The target is a GFA family protein from Lelliottia.

Target sequence: MDLKLSGGCLCGFIRFTAINPVSTHSCSCDICQKHSGCQTAVWLEFHSADVEWTGEGGTPSLYRSSKTSSRAFCVRCGSSLGAIDDAPVTALLSGVFDHNEAVIFSPHAHSFEDMKPDWWRKIMPDTAG

Starting antibody Fv, numbered sequentially along each chain: VH: EVQLVQSGAEVKKPGESLNISCKASGYTFTRRDIAWVRQLPGKGLEWMGIINPFKSETRYSPSFQGQVTISADKSISTAYLQWRSLKASDSAVYYCARGYFVLPMKDLWGRGTLVTVSS VL: QSVLTQPPSVSGAPGQRVTISCAGSSSNIGYRYEVYWYQQLPGTAPKLLIYGNNQRPSGVPDRFSGSKSGTSASLAITGLQAEDEADYYCQSHDSSSPWGGVFGTGTKVTVL

Predicted starting complex, target first:
Amino acid sequence: MDLKLSGGCLCGFIRFTAINPVSTHSCSCDICQKHSGCQTAVWLEFHSADVEWTGEGGTPSLYRSSKTSSRAFCVRCGSSLGAIDDAPVTALLSGVFDHNEAVIFSPHAHSFEDMKPDWWRKIMPDTAG
Amino acid sequence: EVQLVQSGAEVKKPGESLNISCKASGYTFTRRDIAWVRQLPGKGLEWMGIINPFKSETRYSPSFQGQVTISADKSISTAYLQWRSLKASDSAVYYCARGYFVLPMKDLWGRGTLVTVSS
Amino acid sequence: QSVLTQPPSVSGAPGQRVTISCAGSSSNIGYRYEVYWYQQLPGTAPKLLIYGNNQRPSGVPDRFSGSKSGTSASLAITGLQAEDEADYYCQSHDSSSPWGGVFGTGTKVTVL
Repeated sequence: MDLKLSGGCLCGFIRFTAINPVSTHSCSCDICQKHSGCQTAVWLEFHSADVEWTGEGGTPSLYRSSKTSSRAFCVRCGSSLGAIDDAPVTALLSGVFDHNEAVIFSPHAHSFEDMKPDWWRKIMPDTAG
Repeated sequence: EVQLVQSGAEVKKPGESLNISCKASGYTFTRRDIAWVRQLPGKGLEWMGIINPFKSETRYSPSFQGQVTISADKSISTAYLQWRSLKASDSAVYYCARGYFVLPMKDLWGRGTLVTVSS
Repeated sequence: QSVLTQPPSVSGAPGQRVTISCAGSSSNIGYRYEVYWYQQLPGTAPKLLIYGNNQRPSGVPDRFSGSKSGTSASLAITGLQAEDEADYYCQSHDSSSPWGGVFGTGTKVTVL
């Protein structure tokens, strides 16, 4: 039985289906903050072969952010969708999934917690930790 | 047919090494995790550790950290549980079980490998 | 280190209802984690019986039902049959052991 998920950008131009996430984690590094516009990004990682781009716009637009990774976004509405690694891993932001309330979206690991602003940690207590 | 096939029963002496195997078939090995679960005679289930074959990552229960080694060979869809030096207290049935990376649920179990360690 | 507490045994006559409790804590069942149940028939491997607190895999009869409330979960078996005589284990994710979760202590169901 496959854990099947779907999502897409704000305008619907870029859509996807994805199965069986291999990791769910959060990251507060400065690159993730710049990419998402948020203090913490929650990522679901997939084997890239398990992600299918199903929308009118086909595959997302890419920004090559490093030697091994590209940032995926919708050229039409600007939504940040994910990061595609050459290894081949596709990480998708939890917020772009159609339904994200299931426990599989809860992060098992947290990276760069020390990069969260002090003011944000004071109003966002660590209830999972 | 979707299944986990475990290596056969073992009779060993204390101090000997052992490697037992769990071969997966009927599904893509790298899309699911494999956990090892111990059941002491007449006792309940204890998870020992879990391997994510996609990321090549292994996690251990604190009770088993340093006591065993869990590994996998993706080319033959096989997970392993290894002891460097067996103890009599390691006598048990060892199950491998398949699950999902992000859930503890195990939806497919091997038949178990009986390990008997006696002098 | 964490464990889910189950009664060691329960019994019932054929046709009766039995329940098996699974007591946890705020770090597992009382948190947002799901509860799973396994049936282990004598001499066999465990088999998934209930997932997602109350969902039955294909092939599991509807006389098995699960529920969760507060820091506890319960498995109910109605219309008890001789083949239901087995050991039953609950399982939940646990925040202190995030990768492997925690099993219950196990309950032997005896059919009188």

Every verdict on binding here comes from a prediction, and the structures are likewise computed, not measured.

The first step is heavy-chain Lys55 to Tyr, in CDR-H2. The lysine lies against target Ser23 and forms a salt bridge with target Glu45. It would seem that this replacement leaves predicted affinity higher, so Tyr55 joins the parent sequence, the best design so far on which each step builds. The tyrosine hydrogen-bonds to Glu45 and rests against target Val22. It probably helps by covering a nonpolar side chain while still giving the acid a polar partner.

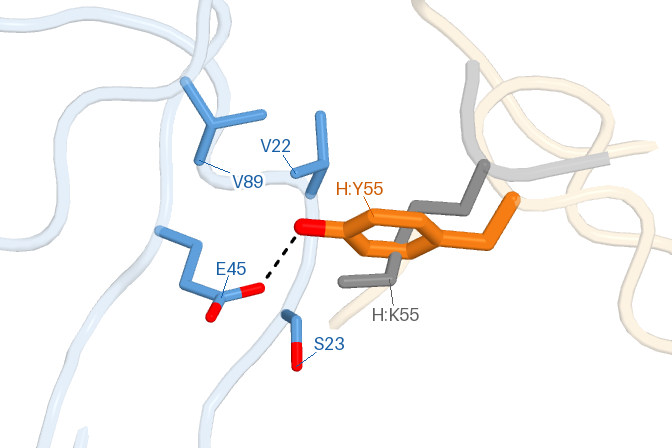
Heavy-chain Lys55 to Tyr, with the old side chain in gray, the new one in orange, and target Val22, Ser23, Glu45 and Val89 in blue. These views use one predicted model apiece and draw its polar contacts as dashes; the text counts only contacts that most of the models share.

Next comes light-chain Tyr33 to Thr, in CDR-L1, where the ring sits against target Val103. The predicted outcome for binding is essentially no change, and the parent sequence keeps Tyr33. The shorter threonine only grazes Val103, which suggests that close packing from this position is dispensable. Light-chain Pro98 also gains a contact with target His108, which may offset a small loss.

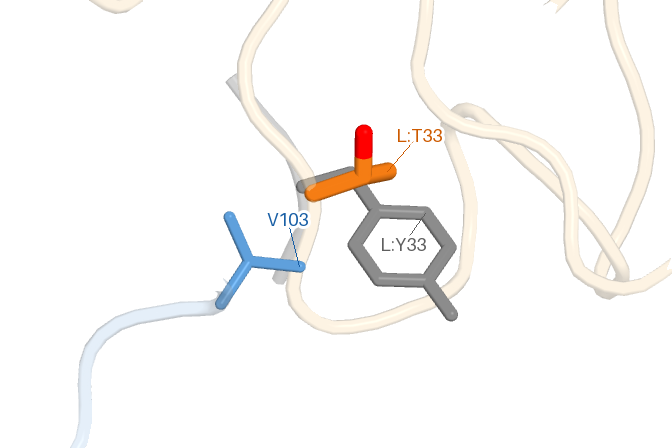
Light-chain Tyr33 to Thr, beside target Val103.

Light-chain Trp99 to Arg replaces a CDR-L3 ring that leans on target His108. With arginine in place, modelled binding is about the same as for the parent sequence, so Trp99 stays. The arginine finds no lasting contact with the target, implying that the tryptophan contributes less than its size would suggest.

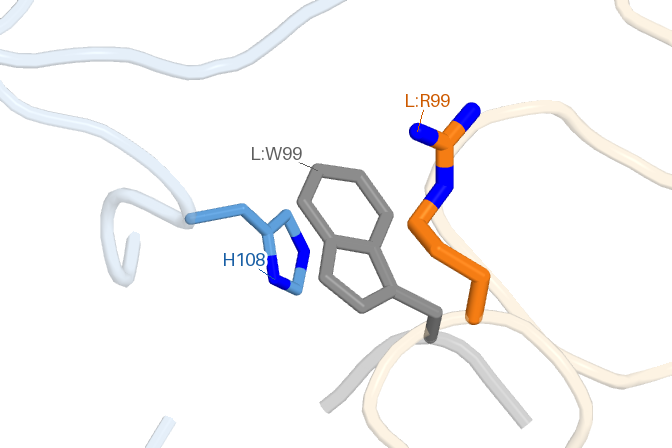
Light-chain Trp99 to Arg, with target His108.

In the same loop, light-chain His93 to Trp alters a residue that touches target Val103. This appears to leave predicted affinity lower, and His93 is retained. The variant cannot be placed reliably on the target, so its contacts are unknown. One possibility is that the larger indole does not fit the space that holds the histidine.

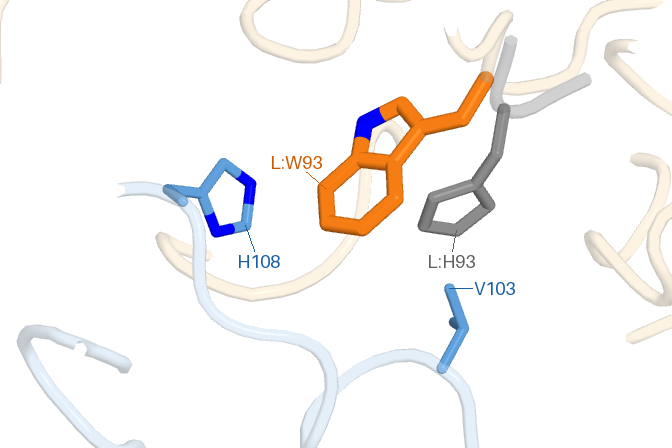
Light-chain His93 to Trp, overlaid on the parent pose with target Val103 and His108.

The following step makes two replacements in CDR-H3: heavy-chain Leu103 to Tyr and Asp107 to Asn. The leucine nestles against target Leu3 and Ile104, while the aspartate just brushes target Met1. The computed outcome is a steep decline in binding, and neither is kept. No trustworthy bound structure emerges. Tyrosine could crowd the aliphatic patch, or the lost negative charge could matter, but this step cannot separate the two.

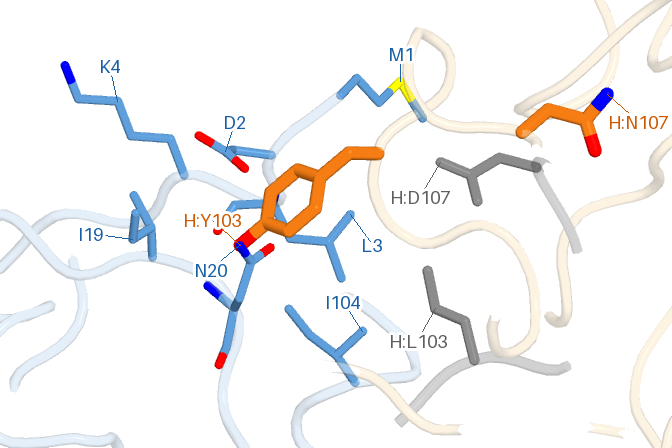
Heavy-chain Leu103 to Tyr and Asp107 to Asn, overlaid on the parent pose near target residues including Met1, Leu3 and Ile104.

Heavy-chain Phe54 to Glu comes together with light-chain Tyr33 to Lys. The CDR-H2 phenylalanine contacts target Val22, His47 and Val89, and the tyrosine meets target Val103. With both in place, predicted binding is far weaker than for the parent sequence, which stays as it is. The new contacts cannot be read with confidence. Putting a carboxylate into a largely nonpolar site is a plausible cause, though the lysine may contribute too.

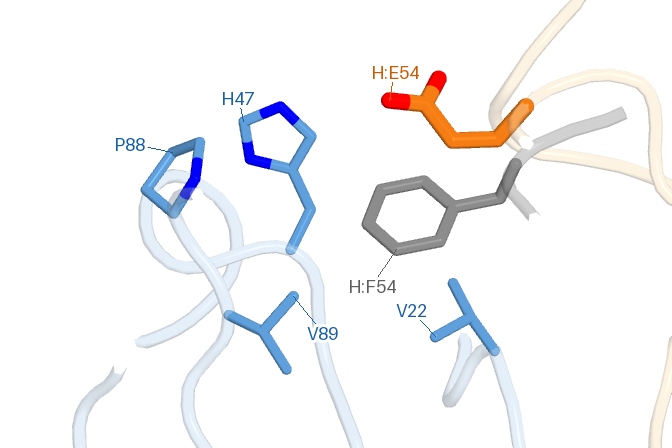
Heavy-chain Phe54 to Glu, superimposed on the parent pose among target Val22, His47, Pro88 and Val89.

Another step combines heavy-chain Leu103 to Met with light-chain Tyr33 to Phe. The leucine's partners are target Leu3 and Ile104, and the tyrosine's is target Val103. It would seem that the pair leaves computed affinity much lower, and both are dropped. There is no dependable pose to explain so large an effect from such conservative replacements. Since threonine is tolerated at light-chain position 33, the loss of leucine's branched shape is the likelier cause, but neither replacement is tested alone.

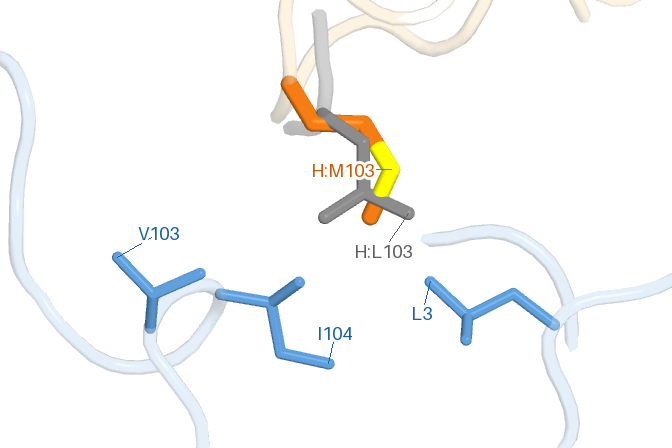
Heavy-chain Leu103 to Met, with target Leu3, Val103 and Ile104.

Heavy-chain Asp107 to Asn now appears by itself, at the position that skims target Met1. The predicted outcome is a large decline in binding, so the aspartate stays. The variant's placement is uncertain, and the faint original contact does not explain the result. Asparagine is nearly the same size, which points to the carboxylate, perhaps as a support for the base of CDR-H3 or a partner for the target's amino terminus. This replacement could also account for the earlier decline when it accompanies heavy-chain Leu103 to Tyr.

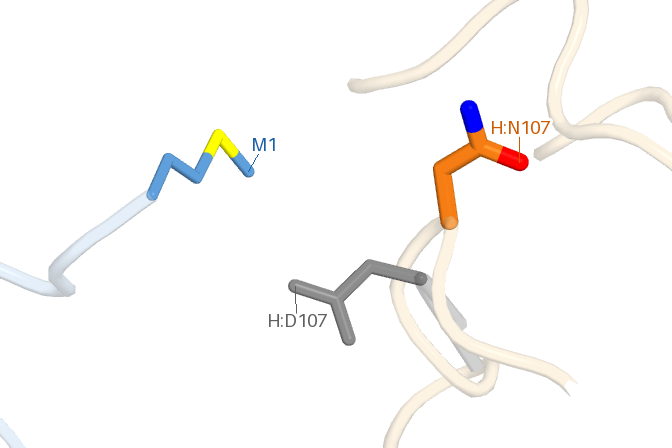
Heavy-chain Asp107 to Asn, laid over the parent pose beside target Met1.

Back in CDR-H2, heavy-chain Asn52 to Leu changes a residue that hydrogen-bonds to the backbone of target Val22. With leucine there, binding is expected to be far weaker than for the parent sequence, and Asn52 remains. The prediction settles on no convincing complex. Leucine's side chain is of similar size but cannot hydrogen-bond, so it would probably leave a polar backbone group without a partner.

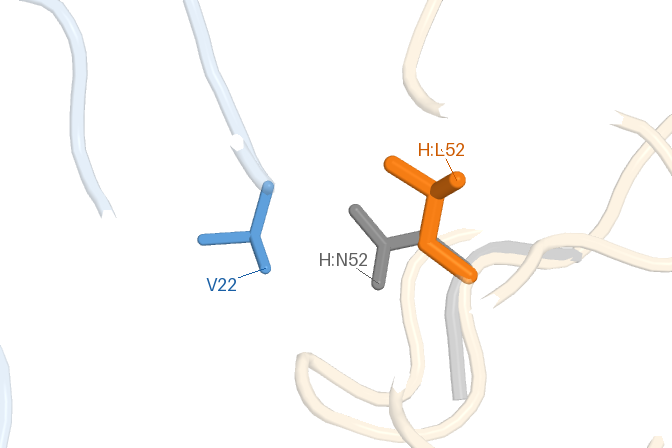
Heavy-chain Asn52 to Leu, overlaid on the parent pose next to target Val22.

The next step pairs heavy-chain Thr28 to Ile, in CDR-H1, with heavy-chain Phe101 to Ser, in CDR-H3. The threonine has no regular target contact, while the phenylalanine touches target Val22. Together they appear to leave predicted affinity higher, and both enter the parent sequence. Ser101 still meets Val22, and Ile28 finds no steady partner. Elsewhere, heavy-chain Arg31 gains a hydrogen bond to target His47, and heavy-chain Tyr100 stops packing against target Met1. A smaller residue at 101 may let the loops settle differently, although the credit cannot be assigned to either replacement.

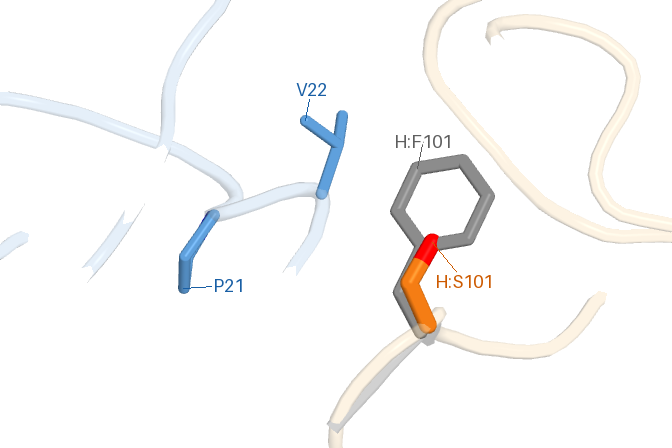
Heavy-chain Phe101 to Ser, with target Pro21 and Val22.

Heavy-chain Asp107 to Asn is then combined with light-chain Glu34 to Val, in CDR-L1. In the current parent sequence, the aspartate hydrogen-bonds to the backbone of target Met1, and the glutamate has no consistent target contact. The modelled outcome is a sharp decline in binding, and neither is carried forward. No reliable picture of the new contacts is available. Losing Asp107 is probably enough to cause this, so little can be concluded about the valine.

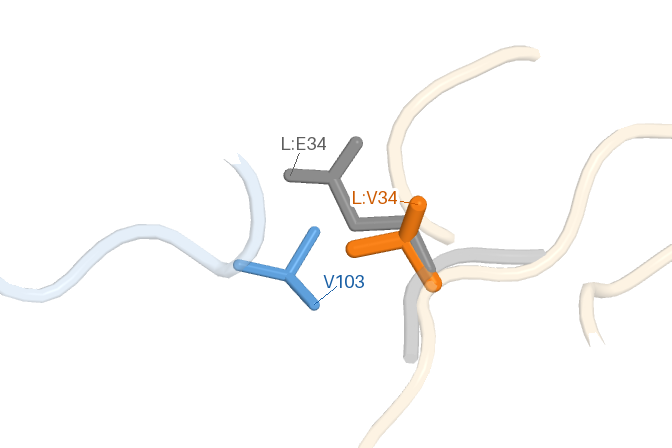
Light-chain Glu34 to Val, superimposed on the parent pose with target Val103.

Heavy-chain Leu103 to Tyr and Asp107 to Met together alter the residue lying against target Leu3 and Ile104 and the one bonded to the backbone of target Met1. With these in place, predicted binding is much weaker than for the parent sequence, and both are discarded. The bound arrangement is again unresolved. Methionine offers neither the charge nor the side-chain hydrogen bonding of aspartate, which fits a need for the acid, while the tyrosine's share remains unknown.

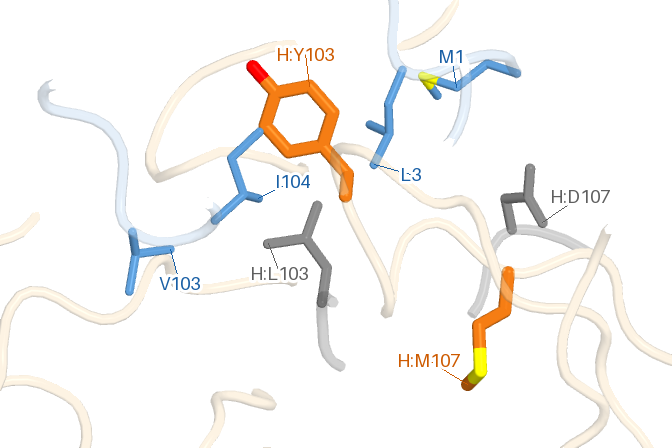
Heavy-chain Leu103 to Tyr and Asp107 to Met, laid over the parent pose with target Met1, Leu3, Val103 and Ile104.

Heavy-chain Pro53 to Ile changes a CDR-H2 residue that makes no sustained contact with the target. It would seem that this leaves computed affinity higher, and Ile53 is adopted. The isoleucine has no steady target partner either, so contacts do not explain the gain. Removing proline's backbone constraint might help its neighbours, heavy-chain Asn52 and Phe54, sit more comfortably against the target.

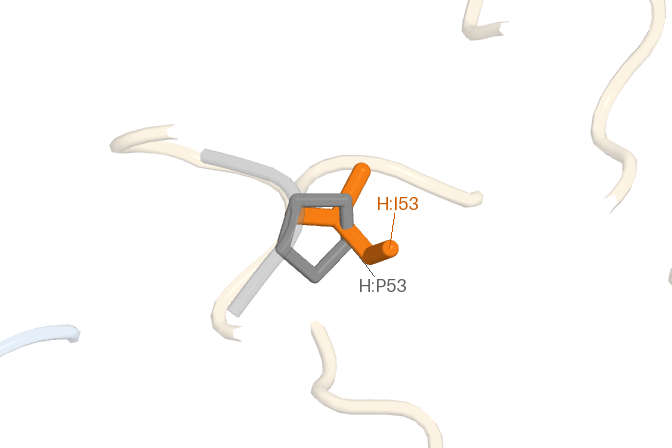
Heavy-chain Pro53 to Ile, with no target residue near enough to be drawn.

A further step makes heavy-chain Lys106 to Met, in CDR-H3, and light-chain Arg32 to Ile, in CDR-L1. The lysine has no persistent target contact, while the arginine hydrogen-bonds to the backbone of target Glu101. The predicted outcome for binding is an improvement, and both join the parent sequence. Ile32 trades that bond for packing against target Val103, and Met106 gains no stable contact. Covering the valine with a branched nonpolar side chain may be the benefit, but removing positive charges or adjusting CDR-H3 could matter as well.

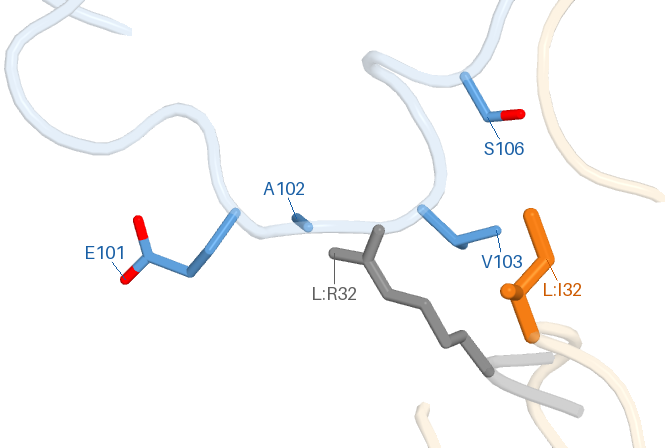
Light-chain Arg32 to Ile, with target Glu101, Ala102, Val103 and Ser106.

Heavy-chain Arg31 to Tyr is tried with heavy-chain Ser101 to Met. The CDR-H1 arginine lies along target His47 and Asp50, hydrogen-bonding to the former and forming a salt bridge with the latter, while the serine touches target Val22. With this pair in place, modelled binding is far weaker than for the parent sequence, so neither is kept. The variant has no credible docked position. Tyrosine cannot preserve the salt bridge, and methionine restores bulk at 101, so either could be responsible.

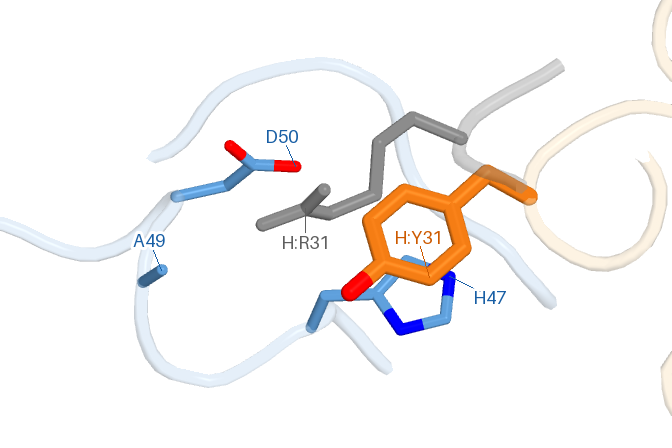
Heavy-chain Arg31 to Tyr, with target His47, Ala49 and Asp50.

The best design overall is: VH: EVQLVQSGAEVKKPGESLNISCKASGYIFTRRDIAWVRQLPGKGLEWMGIINIFYSETRYSPSFQGQVTISADKSISTAYLQWRSLKASDSAVYYCARGYSVLPMMDLWGRGTLVTVSS VL: QSVLTQPPSVSGAPGQRVTISCAGSSSNIGYIYEVYWYQQLPGTAPKLLIYGNNQRPSGVPDRFSGSKSGTSASLAITGLQAEDEADYYCQSHDSSSPWGGVFGTGTKVTVL

It carries heavy-chain Thr28 to Ile, Pro53 to Ile, Lys55 to Tyr, Phe101 to Ser and Lys106 to Met, plus light-chain Arg32 to Ile. Its predicted binding is far better than that of the starting antibody, with moderate confidence in the modelled interface.

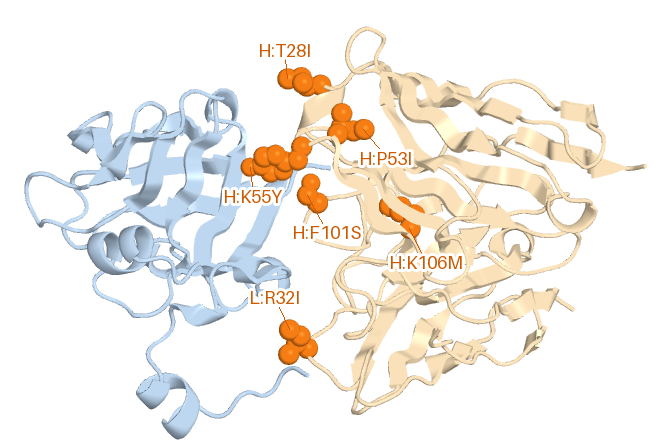
The whole final complex, with the target in pale blue, the binder in pale orange and the side chains that differ from the start as orange spheres.

For this target, the predictions favor nonpolar packing supported by specific polar contacts. Around target Val22, they favor heavy-chain Asn52 for its backbone hydrogen bond, an aromatic Phe54 against the Val22, His47 and Val89 patch, and Tyr55 to cover Val22 while bonding to target Glu45. Around target Leu3, Val103 and Ile104, they favor branched aliphatic side chains, supplied by heavy-chain Val102 and Leu103 and light-chain Ile32. The favored charges are heavy-chain Arg31 opposite target Asp50 and heavy-chain Asp107 by the backbone of target Met1. Isoleucine is preferred to proline at heavy-chain 53, and a small residue seems to suit heavy-chain 101.

The clearest things to avoid, each predicted to weaken binding on its own, are neutralizing heavy-chain Asp107, making heavy-chain Asn52 nonpolar and enlarging light-chain His93 to Trp. Replacing heavy-chain Arg31, Phe54 or Leu103 also looks risky, although that evidence comes only from paired replacements. Light-chain positions 33 and 99 appear more forgiving, at least of threonine and arginine respectively.